# Side-chain swaps in a minibinder against a bacterial ABM domain protein

A proline sat in a loop of our target, a bacterial ABM domain-containing protein, at the edge of a site that ran across a strand to a row of aromatic side chains. Facing it was a minibinder of 91 residues. Nothing here was made or tested in a laboratory: every structure and binding effect was a computed prediction.

The target: MFVTMNRIPVRPEYAEQFEEAFRQRARLVDRMPGFIRNLVLRPKNPGDPYVVMTLWESEEAFRAWTESPAFKEGHARSGTLPKEAFLGPNRLEAFEVVLDSEGRDG

The starting binder: GFYKFYGMKISEEEIELAERVLRRFSRLIEQGSLTLEELRELLEEAYEEAGKSADFIWYLKFRMQLVAAYEAPDKLNEYADVAEAFLKEIQ

Structure prediction before any mutation:
């Protein structure tokens, strides 16, 4: 299982707009083969970045998404946040899952 | 036409340029020959070719991180650092 965390420094005054925009975008990646889940994490400290955490069955599934028409369409022209909503460029991190406690209650 | 990326407008021509740069970036990683100096040169060449657009470099950095997350995860931070340093210089 492959996980990416996209750290996005959003100005606090744009937090609600960012969350709404991501609710609409998350539905595009949901259709991709090997997609597991997408989580948008609001920072507890407003000075910290948002984190978009995306879970994939494999690295290959992630790569296929980045190369897909769906990825390009997810970045197609639409009403999104203005550039000033962001304090700087995003920072991406990638992880291999070494422990998954899913189903510990089931 | 154009795409919206973190509030920046990226033209279809810029997307095509980014695709060409990303193919070279990926090829250099696969050959094991991409140094940080060569990455800096790649960014400078792309910047000039894009008409000195900082917004384009911001987009290219985003895309390079996606490729590196898959192809060179242990270099991801170093590549991002070089691209961010370059962005600070041109902004």
């Amino acid at each position: 299982m492959f996980v990416t965390m996209n750290r996005i420094p959003v100005r606090p005054e744009y937090a609600e707009q960012f969350e709404e925009a991501f609710r609409q975008r998350a539905r595009l990646v949901d259709r991709m083969p090997g997609f597991i889940r997408n989580l948008v994490l609001r920072p507890k400290n407003p000075g910290d970045p948002y984190v978009v955490m995306t879970l994939w069955e494999s690295e290959e599934a992630f790569r296929a998404w980045t190369e897909s028409p769906a990825f390009k369409e997810g970045h197609a022209r639409s009403g999104t946040l203005p550039k000033e909503a962001f304090l700087g460029p995003n920072r991406l991190e990638a992880f291999e899952v070494v422990l998954d406690s899913e189903g510990r209650d089931g | 036409g154009f795409y919206k990326f973190y509030g920046m407008k990226i033209s279809e021509e810029e997307i095509e340029l980014a695709e060409r740069v990303l193919r070279r970036f990926s090829r250099l990683i696969e050959q094991g020959s991409l140094t940080l100096e060569e990455l800096r040169e790649l960014l400078e060449e792309a910047y000039e070719e894009a008409g000195k657009s900082a917004d384009f470099i911001w987009y290219l950095k985003f895309r390079m991180q996606l490729v590196a997350a898959y192809e060179a995860p242990d270099k991801l931070n170093e590549y991002a650092d070089v691209a961010e340093a370059f962005l600070k210089e041109i902004q």

The binder's third helix lay across the site, from that proline, P89, to the target's F62 and F71. Its fourth helix faced target R91 and E93, and a loop near its start reached target I8 and F86. Each trial was made from, and compared with, the best design so far, which we'll call the parent.

Trial 1. We began with F2Y, in the binder's first strand, where the phenylalanine had no steady contact with the target. In the prediction, the change seemed to do nothing. The tyrosine found no partner either, so its hydroxyl probably had little to offer, and the parent stayed.

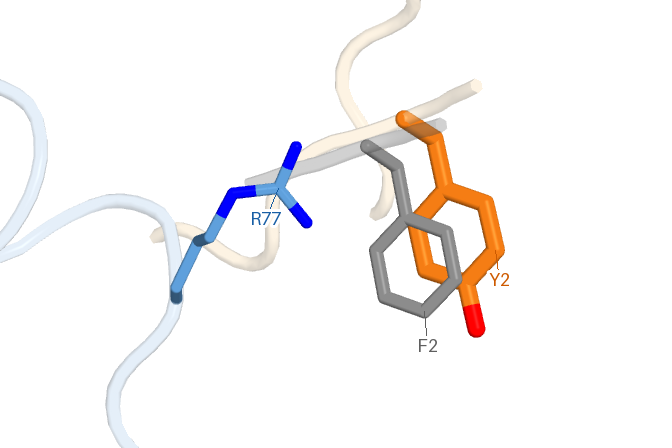
F2Y near target R77, with the old side chain in gray, the new one in orange and the target in blue. Each close-up shows one of several predicted models, with close polar atoms joined by dashes; the text goes by what most predictions agree on, which may be fewer bonds.

Trial 2. Next came F2Y with K61H and F62D. In the third helix, binder K61 had rested on target P89 and hydrogen-bonded to the N90 backbone, while binder F62 lay against target F71 and H75. According to the structural model, binding fell sharply. The pose shifted, with H61 against P89 and N90, and D62 hydrogen-bonded to H75 and N90. Burying a carboxylate may have been costly, but the histidine could share the blame. The set was dropped.

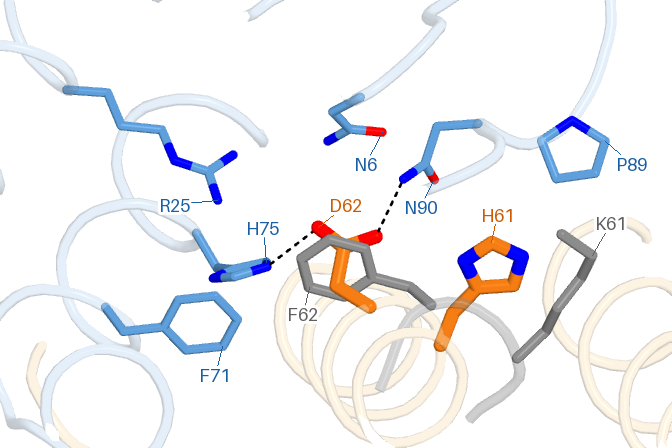
F62D and K61H with target F71, H75, P89 and N90.

Trial 3. This combined Y3Q, Q65Y and A80D. Binder Y3 had touched target H75 and A76, Q65 had hydrogen-bonded to the backbone of target N90 and L92, and A80 had sat against R91. The variant was predicted to bind far less strongly than the parent. In a different pose, Y65 met target F71 and H75, while Q3 and D80 held nothing steadily. Losing the glutamine's backbone bonds was a plausible cause, though not an isolated one.

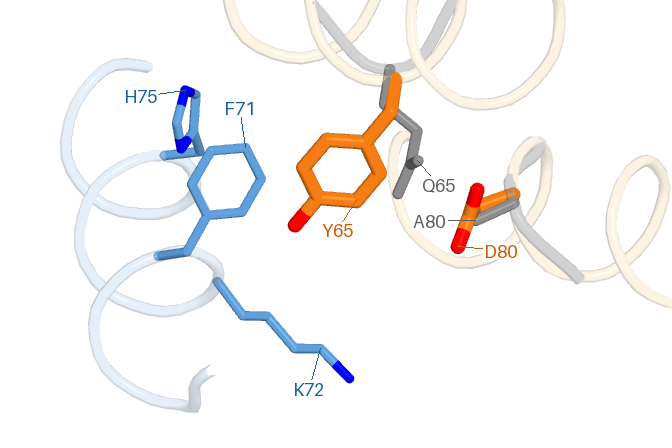
Q65Y and A80D with target F71, K72 and H75, the old binder laid onto the new pose.

Trial 4. F62N replaced the binder ring that lay against target F71 and H75 with a small, neutral amide. The computed verdict was a draw. The asparagine hydrogen-bonded to target N90, which apparently made up for the lost packing. The parent stayed.

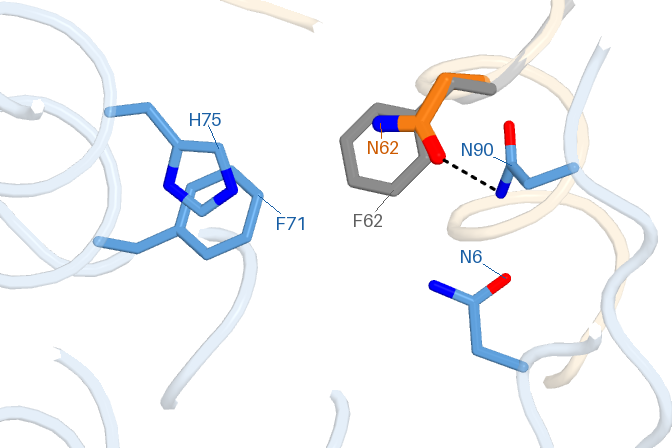
F62N among target N6, F71, H75 and N90.

Trial 5. Y6G removed a binder loop tyrosine that hydrogen-bonded to target N6 and nestled against I8 and F86. Introducing it lowered predicted binding. Glycine only grazed the target's loop around P82 and F86. It presumably left a hollow where the ring had been, and may have loosened the binder's loop too. We kept the tyrosine.

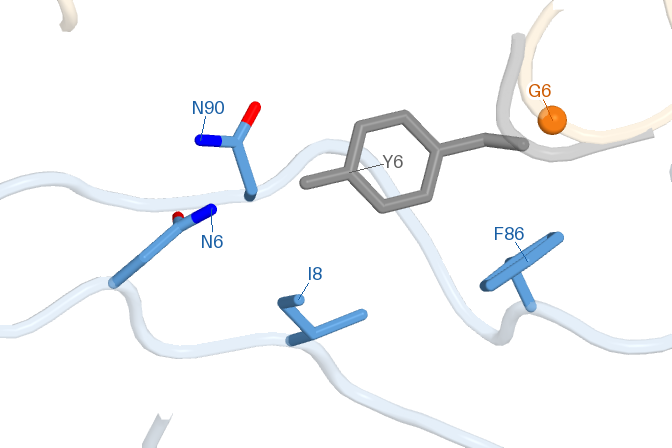
Y6G with target N6, I8, F86 and N90.

Trial 6. G1I added a branched side chain to the binder's first residue, which had no lasting target contact. The swap seemed to make no difference in the model. Isoleucine stayed unengaged too, probably too peripheral to matter, and was not kept.

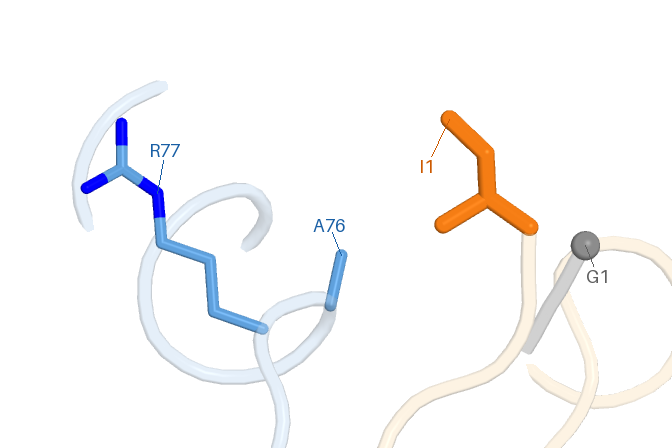
G1I near target A76 and R77.

Trial 7. L87V shortened a leucine in the binder's fourth helix that just brushed target P89. According to the model, binding decreased. Valine no longer reached the proline, although new contacts appeared elsewhere, including binder Y6 against target F22. So faint a lost contact hardly explained the result; valine's poorer fit to helices may have contributed. Leucine stayed.

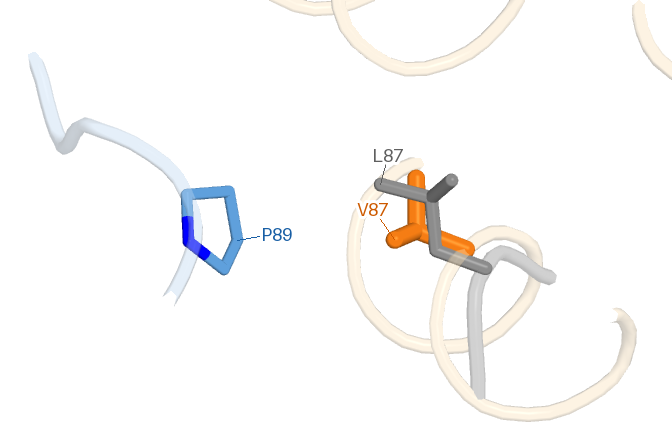
L87V beside target P89.

Trial 8. Here we had M8Y, F62Y and E84L. Binder M8 had leaned on target K83, binder F62 on F71 and H75, and E84 had touched P89 while forming a salt bridge with R91. The variant's predicted binding was weaker than the parent's. Y8 barely reached K83, Y62 kept only H75, and L84 kept P89 without the salt bridge. Binder W58 also lost K83 and G88. Any of these losses could have mattered, and the parent stayed.

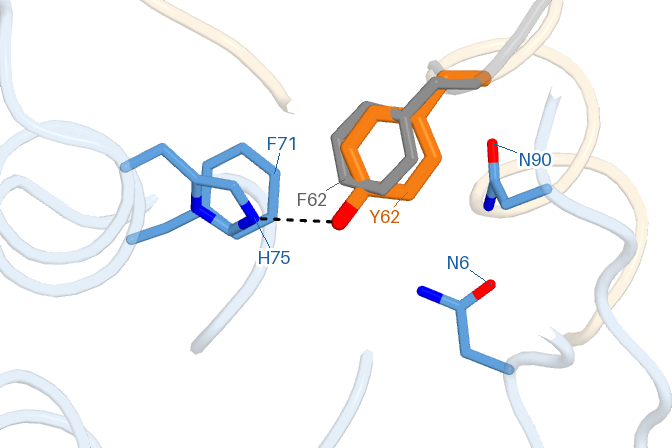
F62Y with target N6, F71, H75 and N90.

Trial 9. F2Y and F62N returned, joined by L66F. Binder F2 had been idle, binder F62 lay on target F71 and H75, and L66, in the third helix, touched target F62, T66 and F71. The computed verdict was a gain, and this became the parent. F66 kept the leucine's partners and added target W65 and L92, while N62 hydrogen-bonded to H75 and N90; Y2 remained free. The other two swaps had each been neutral alone, which pointed to the ring filling an aromatic pocket more fully. Still, L66F was never tried alone and may have needed the smaller neighbor at 62.

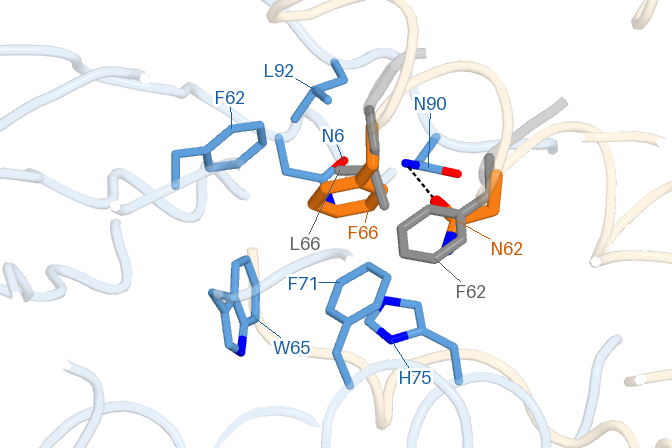
L66F and F62N with target F62, W65, F71, H75, N90 and L92.

Trial 10. On the new parent came K4S, K9E and K61H. Binder K4 had touched target G79, K9 had no steady partner, and K61 lay on P89 and bonded to the N90 backbone. Introducing them lowered predicted binding drastically. The model could not place the binder reliably, so there were no contacts to interpret. K61H had now appeared in two large losses, but always in company. None was kept.

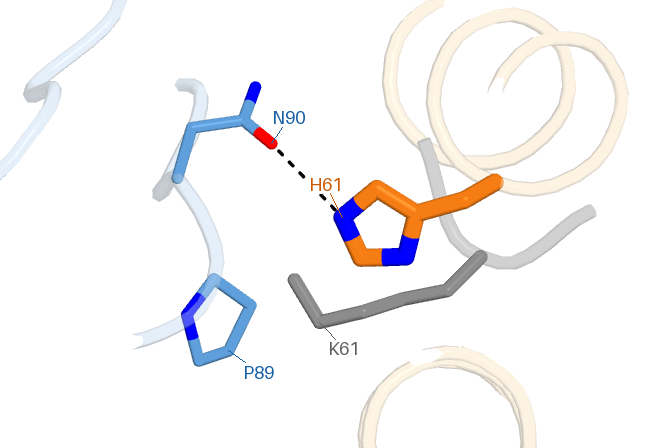
K61H with target P89 and N90.

Trial 11. This joined K4E, D55W and A69I. Binder K4 had touched target G79, and in the third helix D55 formed a salt bridge with K83 while A69 sat against target F62. In the prediction, the changes seemed to hurt badly. E4 met H75, W55 lay on K83 with no charge to pair, and I69 extended to L92, E93 and A94. Binder G7 lost its backbone hydrogen bond to target L81, and Y70 and L76 lost packing. The added bulk may have pried the surfaces apart, and the set was dropped.

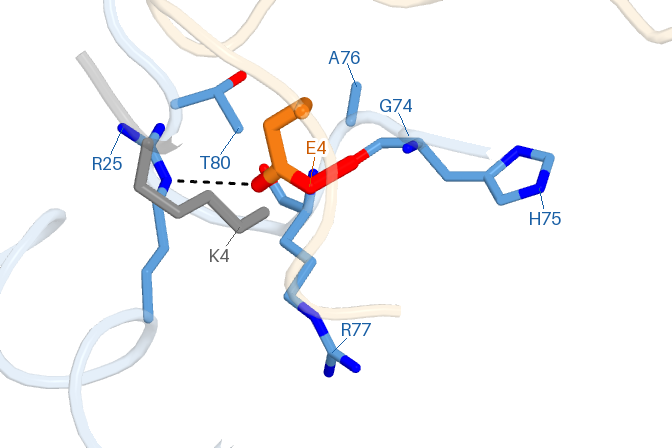
K4E near target G74, H75, A76 and R77, the old binder laid onto the new pose.

Trial 12. K9T changed a lysine in the binder's second strand that had no steady target partner. According to the model, binding was unaffected. Threonine skimmed target A76 and S78, and binder K4 slipped off G79, suggesting that this edge mattered little. The parent stayed.

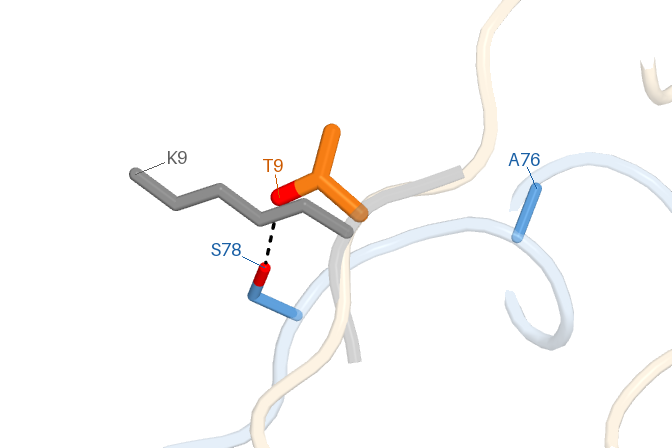
K9T near target A76 and S78.

Trial 13. Q91R altered the binder's last residue, which only grazed target K83. The variant was predicted to bind far more weakly than the parent, and no trustworthy pose emerged. A positive charge near that lysine might have been repelled, but the old contact was too light to explain so large a loss by itself. Glutamine stayed.

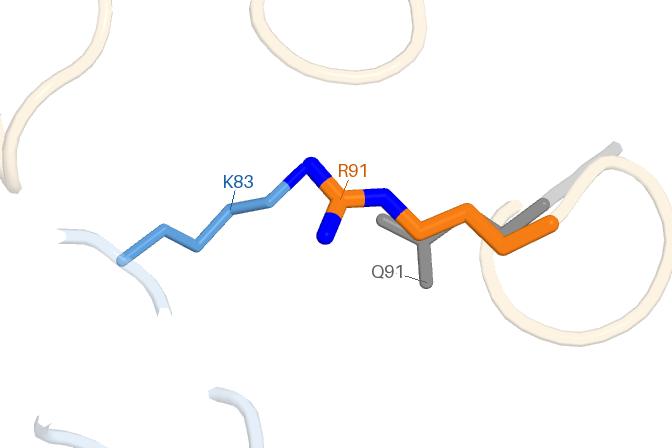
Q91R near target K83, the variant laid onto the earlier design's pose.

Trial 14. D81G removed an aspartate in the binder's fourth helix that formed a salt bridge with target R91. The computed verdict was neutral. Glycine scarcely touched the arginine, so this bridge looked dispensable, perhaps because binder E84 also paired with R91. The swap was not carried forward.

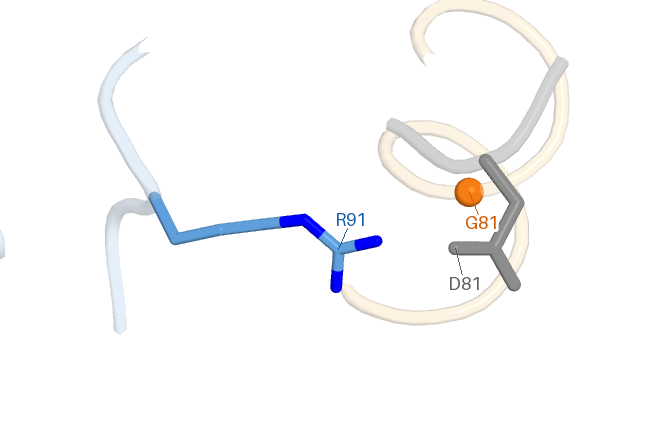
D81G beside target R91.

Trial 15. Y3R changed a tyrosine in the binder's first strand that, in this parent, no longer held the target steadily. Introducing it left predicted binding intact. Arginine made no lasting contact either, so its charge probably went unused, and the parent stayed.

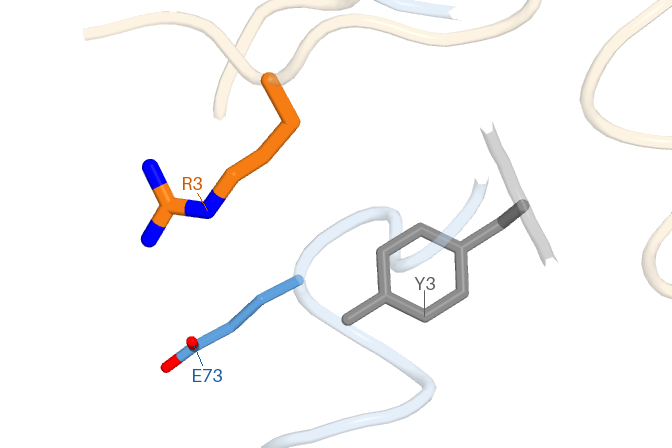
Y3R near target E73, the old binder laid onto the new pose.

Trial 16. E84Y replaced the binder glutamate that touched target P89 and paired with R91. In the model, the change seemed to hurt severely, leaving no dependable pose. Tyrosine could not supply the negative charge and may have crowded the proline. Together with trial 8, this suggested that E84, which we kept, was the arginine's more important partner.

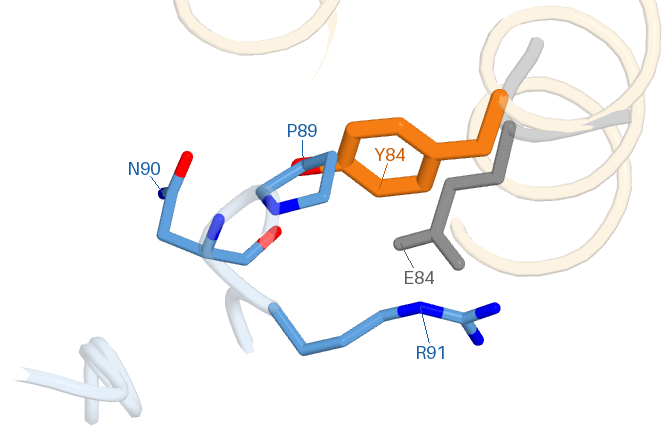
E84Y with target P89, N90 and R91, the variant laid onto the earlier design's pose.

Trial 17. This grouped F5Y, F66W and D81H. Binder F5 had no steady contact, F66 filled the pocket around target F62, W65 and F71, and D81 paired with R91. According to the structural model, binding decreased steeply. Y5 reached target H75, W66 stayed in the pocket but lost T66, and H81 hardly touched R91. Since removing D81 had been tolerated, an oversized tryptophan was a reasonable suspect, though neither Y5 nor H81 was cleared. The parent stayed.

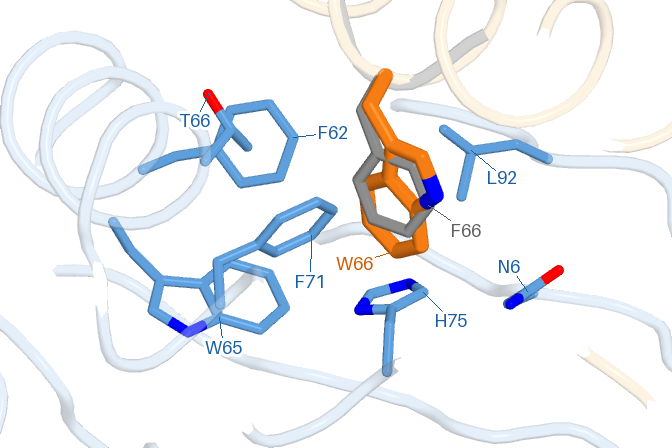
F66W with target F62, W65, T66, F71 and L92.

Trial 18. Y3N put a small amide in place of the binder's unengaged tyrosine. The variant was predicted to bind about as strongly as the parent, which stayed. Asparagine found no steady partner, and binder K4 lost target G79. As with arginine, position 3 appeared to ask little of its side chain.

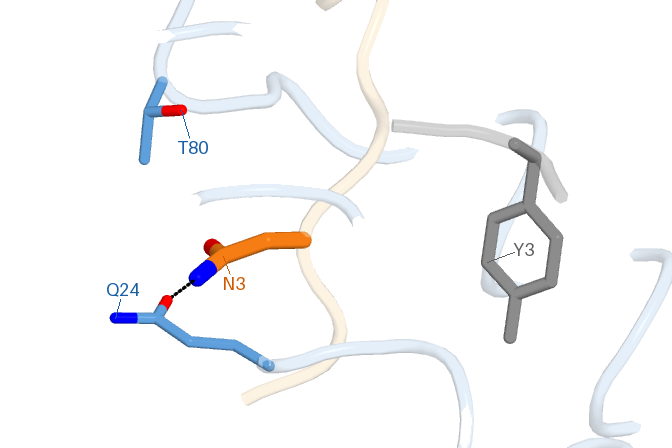
Y3N near target Q24 and T80, the old binder laid onto the new pose.

Trial 19. K61F replaced the binder lysine that lay on target P89 and hydrogen-bonded to the N90 backbone, close to the like charge of R91. The computed verdict was a gain, and the swap was kept. Phenylalanine retained the proline contact and gave up the hydrogen bond. Aromatic rings stack well on proline, and the repulsion from R91 was gone, so either could have helped. Histidine's poor showing here had come only alongside other swaps, so it said little about rings in general.

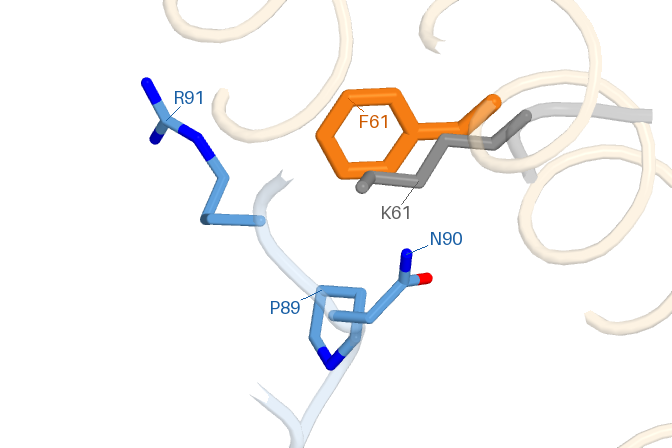
K61F with target P89, N90 and R91.

That last variant was the best overall. It carried F2Y, K61F, F62N and L66F, had a confidently modelled interface, and was predicted to bind better than the starting design.

The final binder: GYYKFYGMKISEEEIELAERVLRRFSRLIEQGSLTLEELRELLEEAYEEAGKSADFIWYLFNRMQFVAAYEAPDKLNEYADVAEAFLKEIQ

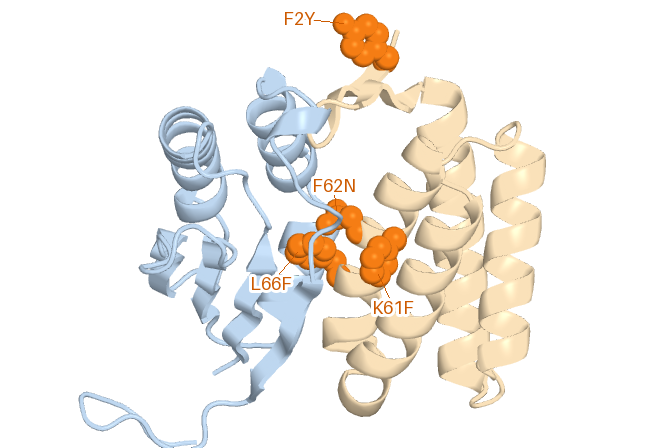
The whole final complex, with the target in pale blue, the binder in pale orange and the side chains that differ from the start as orange spheres.

So what did this target want? In the binder's third helix, the predictions favored phenylalanine at 66 for the pocket of target F62, W65, T66, F71 and L92, and another at 61 against P89. Position 62 accepted a neutral amide bonding to target H75 and N90. The best design also kept binder Q65 on the backbone of N90 and L92, W58 along the loop from K83 to P89, and D55 paired with K83, though none of these was varied alone.

Outside that helix, the predictions favored the binder's tyrosine at 6 against target I8 and F86, leucine at 87 beside P89, and glutamate at 84 facing R91. Binder positions 1, 2, 3, 9 and 81 tolerated the single swaps tried. The predictions argued against stripping Y6, shortening L87, replacing E84 with an uncharged ring, or placing a positive charge near target R91 or K83. More tentatively, they discouraged aspartate at binder position 62 and extra bulk at 65, 69 or beyond phenylalanine at 66.